The target is an N-acetyltransferase domain-containing protein from Desulfobulbaceae.

Target sequence: MVAAVNFRPATPEDIPLLAGHHRMMFEEMRALNNTITPADSCCCPGRSITGSAHSPAQFLSAPVPDFDKLEASMRKKLSLQMADGSCIAWIAESDRPVASGGVSMISTVPVPEDPTLEIAFLHSVFTEKKMRNQGIASAILDRLLDHCRQKGIKRVQLNAGEAGRRVYRKKGFQALDGVMLCWL

Starting binder, a nanobody numbered sequentially along its chain: QVQLQESGGGLVQPGGSLRLSCAASGDIFSSTWNGWYRQAPGHQRELVAVKTSKDFTYYTESVKGRFTISRDNARKMVYLQMNSLKPEDTAVYYCNAYVYDKDTDDVLYNAYWGQGTQVTVSS

Backbone model:
Amino acid sequence: MVAAVNFRPATPEDIPLLAGHHRMMFEEMRALNNTITPADSCCCPGRSITGSAHSPAQFLSAPVPDFDKLEASMRKKLSLQMADGSCIAWIAESDRPVASGGVSMISTVPVPEDPTLEIAFLHSVFTEKKMRNQGIASAILDRLLDHCRQKGIKRVQLNAGEAGRRVYRKKGFQALDGVMLCWL
Amino acid sequence: QVQLQESGGGLVQPGGSLRLSCAASGDIFSSTWNGWYRQAPGHQRELVAVKTSKDFTYYTESVKGRFTISRDNARKMVYLQMNSLKPEDTAVYYCNAYVYDKDTDDVLYNAYWGQGTQVTVSS
Repeated sequence: MVAAVNFRPATPEDIPLLAGHHRMMFEEMRALNNTITPADSCCCPGRSITGSAHSPAQFLSAPVPDFDKLEASMRKKLSLQMADGSCIAWIAESDRPVASGGVSMISTVPVPEDPTLEIAFLHSVFTEKKMRNQGIASAILDRLLDHCRQKGIKRVQLNAGEAGRRVYRKKGFQALDGVMLCWL
Repeated sequence: QVQLQESGGGLVQPGGSLRLSCAASGDIFSSTWNGWYRQAPGHQRELVAVKTSKDFTYYTESVKGRFTISRDNARKMVYLQMNSLKPEDTAVYYCNAYVYDKDTDDVLYNAYWGQGTQVTVSS
């Protein structure tokens, strides 16, 4: 039986927790990518025919991500933007924090459907593995979306990982065609 | 030195009102985060209200619609207006602020707390 879960806004004292959850989310996503390649499941001893196929290490041709720098950058962002409320977060806790999620206001351009100059970007939604599938992420999202409504935000965006897509669709998110990314 | 000093507590009958004040000294009022907490005997300290300079405001459920947090930048004051007070609101009330230290890489904030002011609601 899972202990009762309470929800509260994050304070600046929670920045280490929030940055840690942000890091853990990306560490988990990287570990999943490393374990899903079909070549590793089909390898034969000796000279492998799957030697022409991929392994997780071969797909990581870019430098290994520096998760220490990621966490430090997230701490700095949170410190700058939680102070004025342009980034807010919510925490779910039982005997200790077990989940969190955040939203940041981002300057953007007007569109015909929304002539305002701000969007909200949902990020860092993470629930510790033992506490998943209990509606905790959904409850955090409700609180973040309520904040956005109170500020008059018309557009809320996020980058969805595969695990979260169902929850986000239930909250009214839909995939956008035409979103493009270029690494410089 | 940064100091916070609460005032405005006291004894009040149920249904009454009080306005708590929190005076900041030093450069703390450049802070954009202010909170009020309370602690009743035998209970953990609980967050009551938060206000940030860019429109995040929070109230714990038991005080929504009755309490209002506000700031007066010219006087370097933070207030908690408490209306329709109930015996359950009896507690020591603390104001707090976070002041961010942009010159450090590890911990980018300092936490400041007042000494507390007693609010007692009884007939």

All structures and binding effects described here are computed, not measured.

The first design, W33→R + D106→N, is predicted to be strongly destabilizing for binding. The binder's W33, in CDR1, rests against target T11 and P12, while D106 in CDR3 has no lasting contact. No reliable pose emerges after the swaps. Replacing a broad ring with a flexible, charged chain beside proline is the likelier cause.

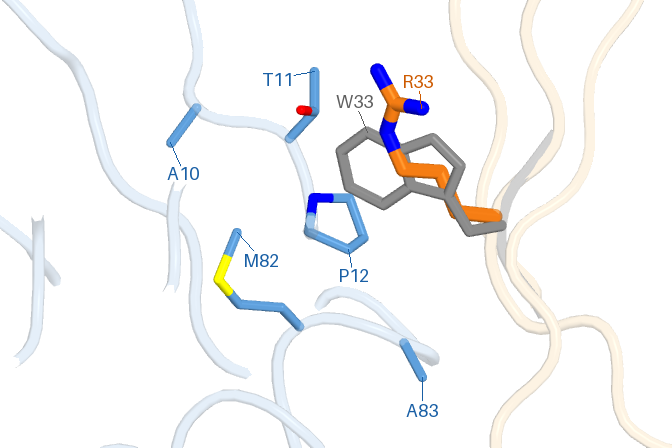
W33→R laid onto the earlier pose near target T11, P12 and M82, with the old side chain gray, the new one orange and target residues blue. These views use one predicted model apiece and draw its polar contacts as dashes; the text goes by what most predictions agree on, which may be fewer bonds.

Once Y98→R + L108→I + Y109→K is in place, the binder is expected to hold the target more loosely. In CDR3, Y98 and Y109 both cover target P12 and E13. R98 trades a hydrogen bond to E13 for a salt bridge, and I108 moves onto both residues, but K109 finds no partner. The new charge pair apparently cannot make up for the lost rings, and the starting binder remains the template.

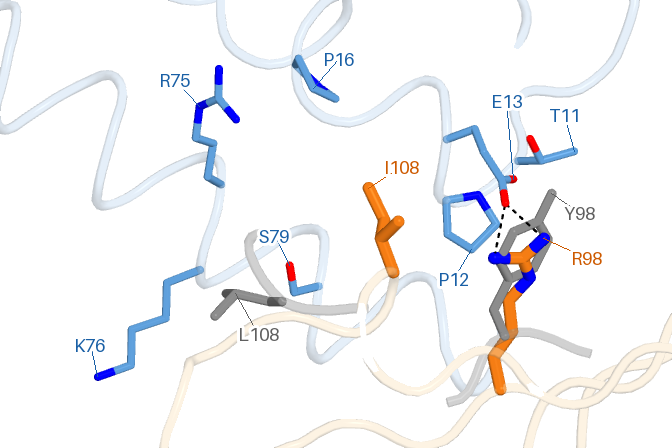
Y98→R and L108→I near target P12, E13 and S79.

With T52→N + F56→L + Y58→L, the binder is predicted to bind less avidly. In CDR2, N52 hydrogen-bonds to the target backbone at M82 and A83 instead of D84. Of the contacts that F56 and Y58 make with target P9, I88, W90 and H147, the smaller leucines keep only I88 and P9. The binder's T32 also lets go of A83 and D84, so several losses could contribute.

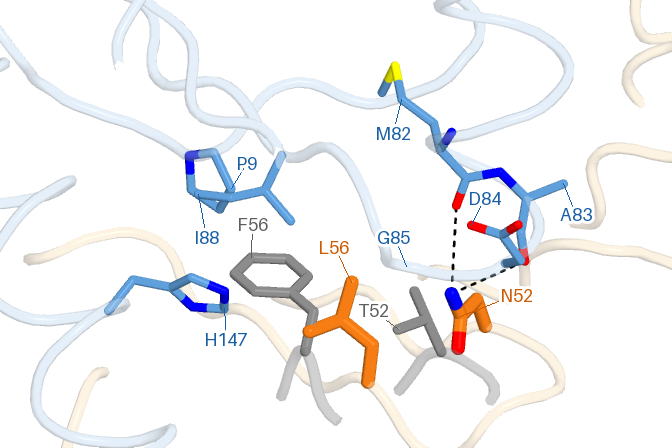
T52→N and F56→L near target P9, D84, I88 and H147.

With F56→S + Y98→M, the binder ranks far below the template in predicted binding. The swaps remove one ring from target P9, I88 and H147 and another from P12 and E13, where methionine cannot reproduce the tyrosine's hydrogen bond. No dependable pose remains to show which loss matters more.

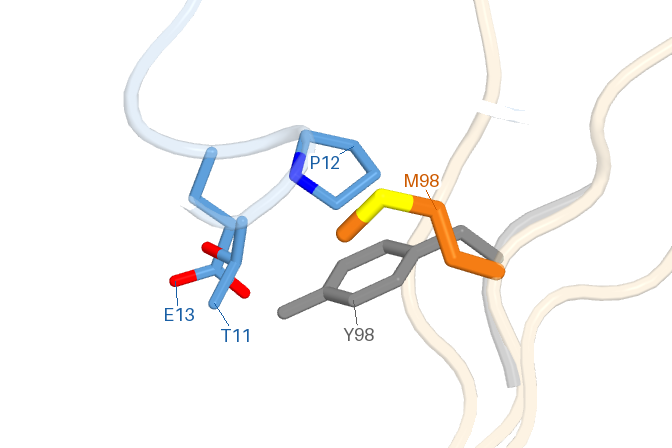
Y98→M laid onto the earlier pose beside target T11, P12 and E13.

For Y58→R + Y98→S, predicted affinity falls sharply, and the binder's placement is again uncertain. Arginine puts a charge where Y58 meets the nonpolar target residues P9 and W90, and serine is probably too short to cover P12 and E13.

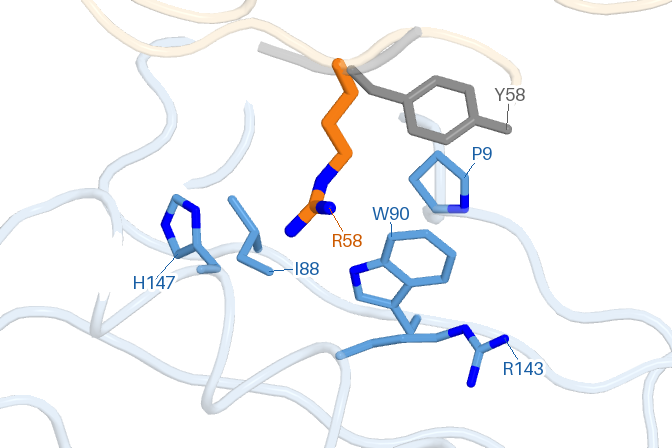
Y58→R laid onto the earlier pose near target P9, W90 and R143.

The pair F56→D + Y100→F is computed to stabilize binding. D56 gives up the ring's packing for a salt bridge with target K151. In CDR3, where Y100 touches only target S79, F100 also reaches P12, M82 and A83, a largely nonpolar patch that plausibly suits a ring without a hydroxyl. The pose shifts: the binder's T32 loses its contacts, W33 gains a hydrogen bond to the M82 backbone, and framework L47 meets P9. Neither swap can be credited alone, and both enter the template.

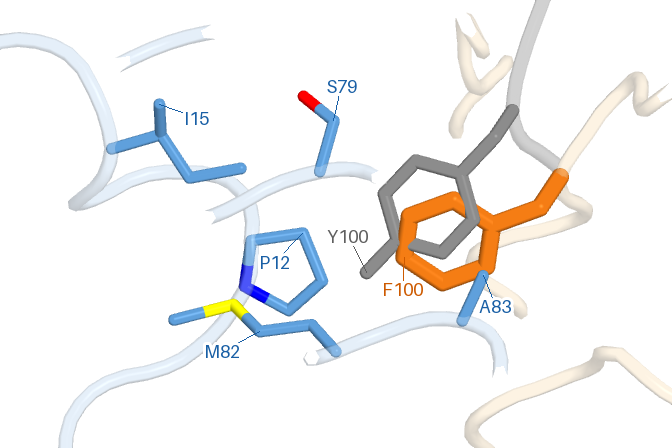
Y100→F among target P12, S79, M82 and A83.

Once D56→G + Y109→E is introduced, the modelled binding loosens. Glycine forfeits the salt bridge to target K151. Y109 packs against target P12 and hydrogen-bonds to its backbone, whereas E109 makes no lasting contact. The binder shifts, and its W33 and S53 lose their hydrogen bonds to M82.

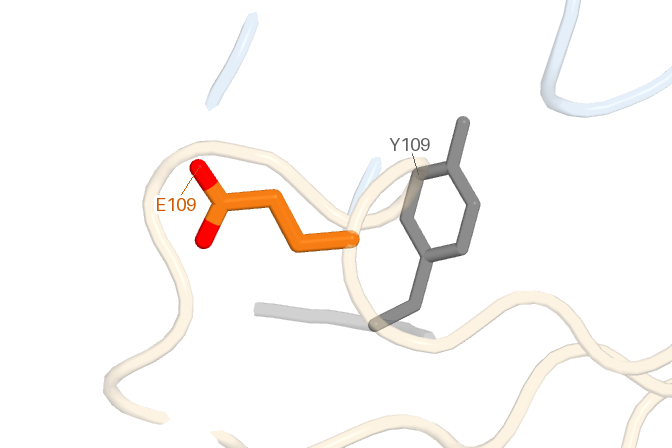
Y109→E with the old binder laid onto the new pose and no target residue close enough to draw.

With K54→R + Y98→I + V107→Q, the binder is expected to be less avid. In CDR2, R54 moves from target D84 and G85 to G85 and S86, near the like charge of K151. I98 still touches P12 and E13 but loses T11 and the hydrogen bond to E13. In CDR3, Q107 keeps L80 and adds a backbone hydrogen bond to S79. Repulsion and the missing ring are both possible costs.

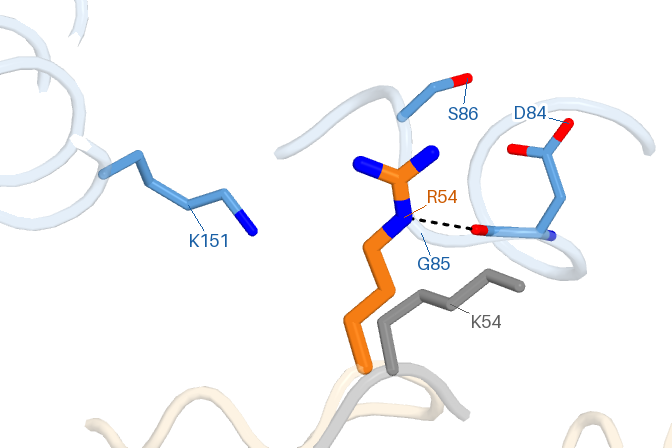
K54→R near target D84, G85, S86 and K151.

With S53→D + F100→T, the binder is predicted to fall far behind the template, and no trustworthy pose is found. The binder's S53 hydrogen-bonds to the target backbone at M82 and A83. Aspartate cannot donate such bonds and brings negative charge near target D84, while threonine offers much less nonpolar surface than F100.

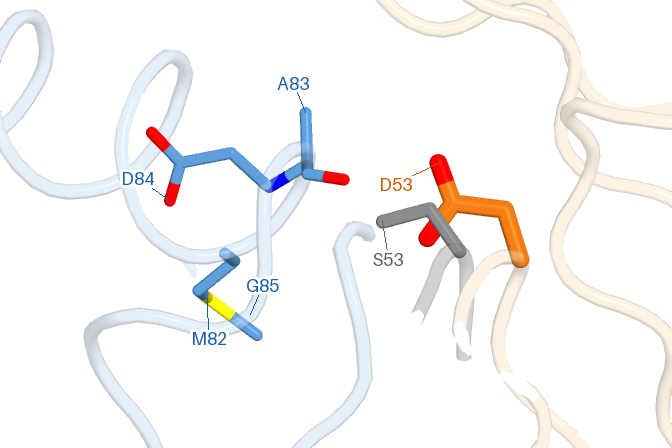
S53→D beside target M82, A83, D84 and G85.

For V50→S + D56→E, computed affinity drops steeply. The binder's V50 only grazes target P9, and S50 makes no steady contact. E56 preserves the salt bridge to K151 and touches G85, but the pose shifts, pulling the binder's W33 off M82 and L47 off P9. The charge pair alone is evidently not enough; the longer side chain or the lost valine may disturb the fit.

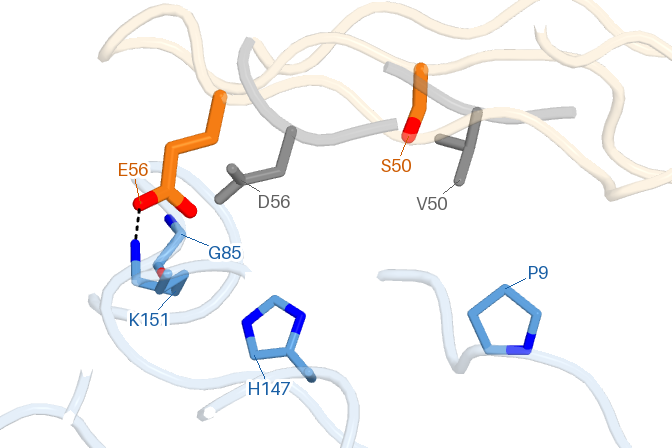
D56→E and V50→S near target P9, G85 and K151.

The combination S53→N + Y98→F + V107→Y is predicted to be roughly neutral for binding. N53 keeps the hydrogen bond to target A83 but not M82. F98 covers T11, P12 and E13 without bonding to E13, which suggests that the ring matters more than its hydroxyl. Y107 reaches K76, S79 and L80, while the binder's F100 leaves P12 and M82 for L80. Gains and losses may cancel, and the template stays.

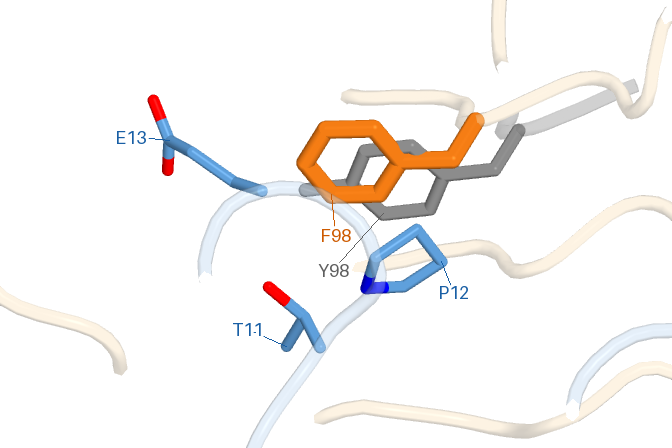
Y98→F against target T11, P12 and E13.

Once D56→P + F100→G + Y109→R is made, the binder is expected to grip more loosely. P56 touches target G85 but cannot pair with K151, G100 leaves the ring's patch almost bare, and R109 loses P12. The pose shifts, again parting the binder's W33 from M82. Since a pose survives with no side chain at position 100, D53 may have contributed to the earlier, steeper drop.

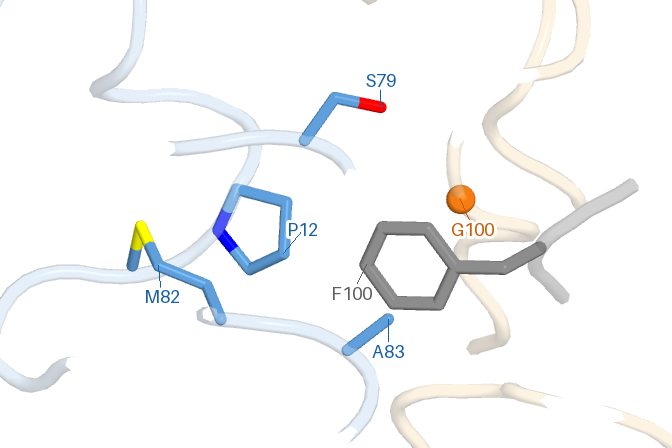
F100→G near target P12, S79, M82 and A83.

With K54→R + Y58→L + K102→Y, the binder is predicted to bind more avidly. This time R54 forms a salt bridge with target E118 and a hydrogen bond to the D84 backbone, while touching G85 and S86. L58 gives up W90 and H147 but fits against P9 and I88, and Y102 in CDR3 touches A83 as the lysine did. Both R54 and L58 appear in earlier designs predicted to be weaker, so their value probably depends on the accompanying swaps. All three join the template.

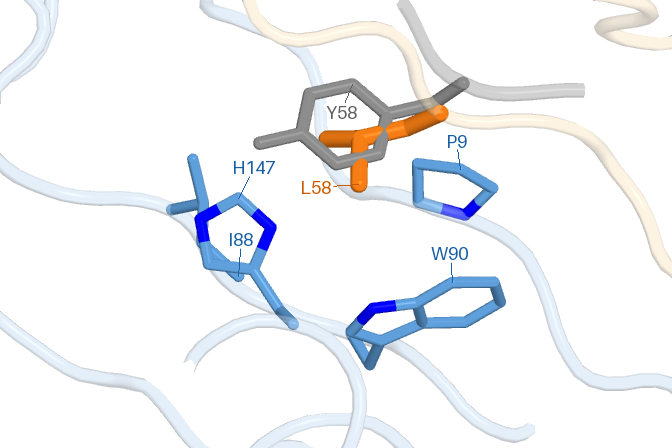
Y58→L among target P9, I88, W90 and H147.

With T57→S + D101→Y, the binder ranks above the template in computed binding. Neither position, in CDR2 and CDR3 respectively, holds a steady contact before or after, and the binder's Y109 loses its touch on target E13. The contacts do not explain the gain. Both swaps are carried forward.

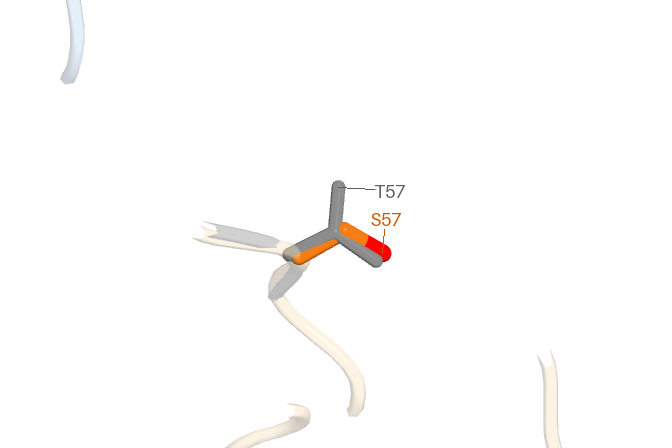
T57→S, with no target residue close enough to draw.

For S31→N + S53→V + D103→E, predicted affinity is about maintained. In CDR1, N31 only brushes target A83, losing the serine's hydrogen bond. V53 exchanges hydrogen bonds to the M82, A83 and G85 backbone for packing against D84, and position 103 stays out of contact. The serines' bonds thus seem replaceable, though the template is unchanged.

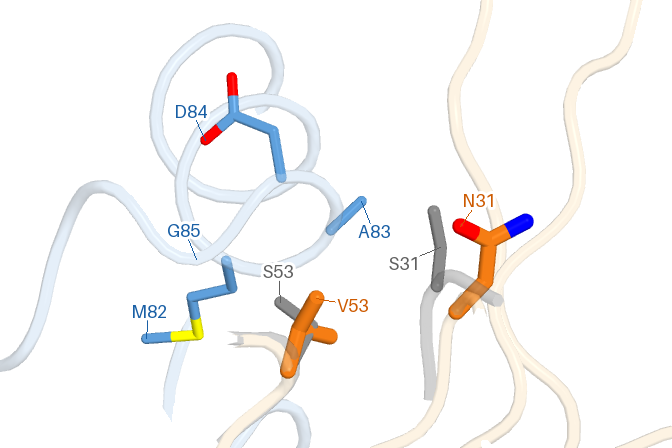
S53→V and S31→N beside target M82, A83, D84 and G85.

The set W33→I + N34→V + Y102→F is modelled as destabilizing for binding. I33 still touches target P12 and M82 but loses T11 and the hydrogen bond to the M82 backbone, which isoleucine's side chain cannot make. Position 34 has no steady contact either way, and F102 settles against L80. The lost tryptophan is the most plausible cause, though it is not tested alone.

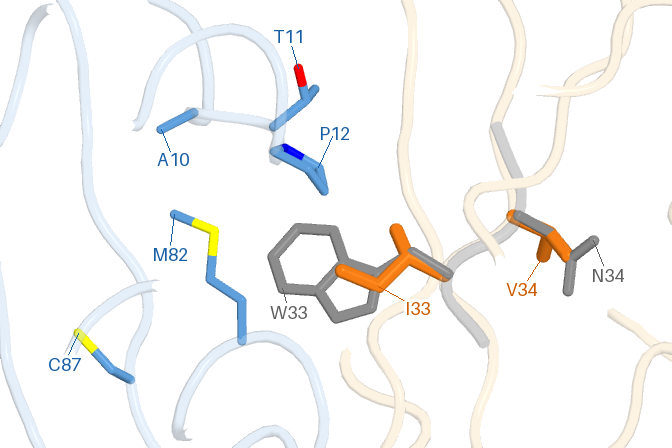
W33→I and N34→V near target T11, P12 and M82.

The best design overall carries K54→R + F56→D + T57→S + Y58→L + Y100→F + D101→Y + K102→Y. It has a confidently modelled interface and is predicted to bind far better than the starting nanobody.

Final sequence: QVQLQESGGGLVQPGGSLRLSCAASGDIFSSTWNGWYRQAPGHQRELVAVKTSRDDSLYTESVKGRFTISRDNARKMVYLQMNSLKPEDTAVYYCNAYVFYYDTDDVLYNAYWGQGTQVTVSS

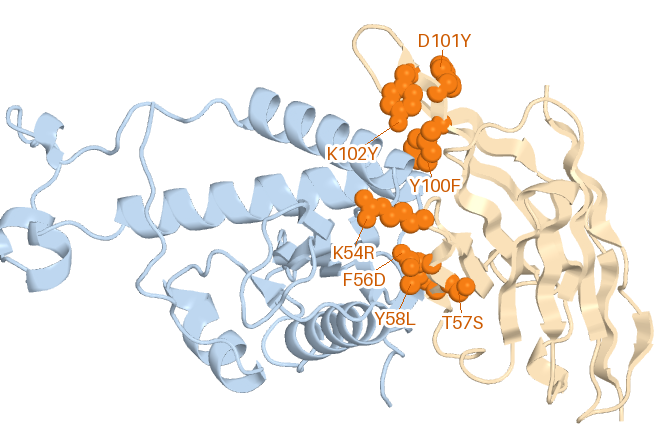
The whole final complex, with the target pale blue, the binder pale orange and side chains that differ from the start as orange spheres.

The predictions favor a binder that surrounds target P12 with aromatic rings: tryptophan at 33, which also hydrogen-bonds to the M82 backbone, tyrosine or phenylalanine at 98 over T11 and E13, phenylalanine at 100 against M82 and A83, and tyrosine at 109. Nonpolar side chains complete the surface, with the binder's L47 and L58 on target P9 and V107 on L80. Position 53, facing the target backbone from M82 to G85, appears to accept small or medium uncharged residues.

Around this core, the favored design pairs opposite charges: binder D56 with target K151, R54 with E118, and framework R45 and E61 with E13 and R143. The predictions argue against charged or smaller aliphatic and polar replacements for the rings around P12, an acid at 53, and, in place of D56, a neutral residue or the longer glutamate. Because every design combines swaps, these preferences for single positions remain inferences.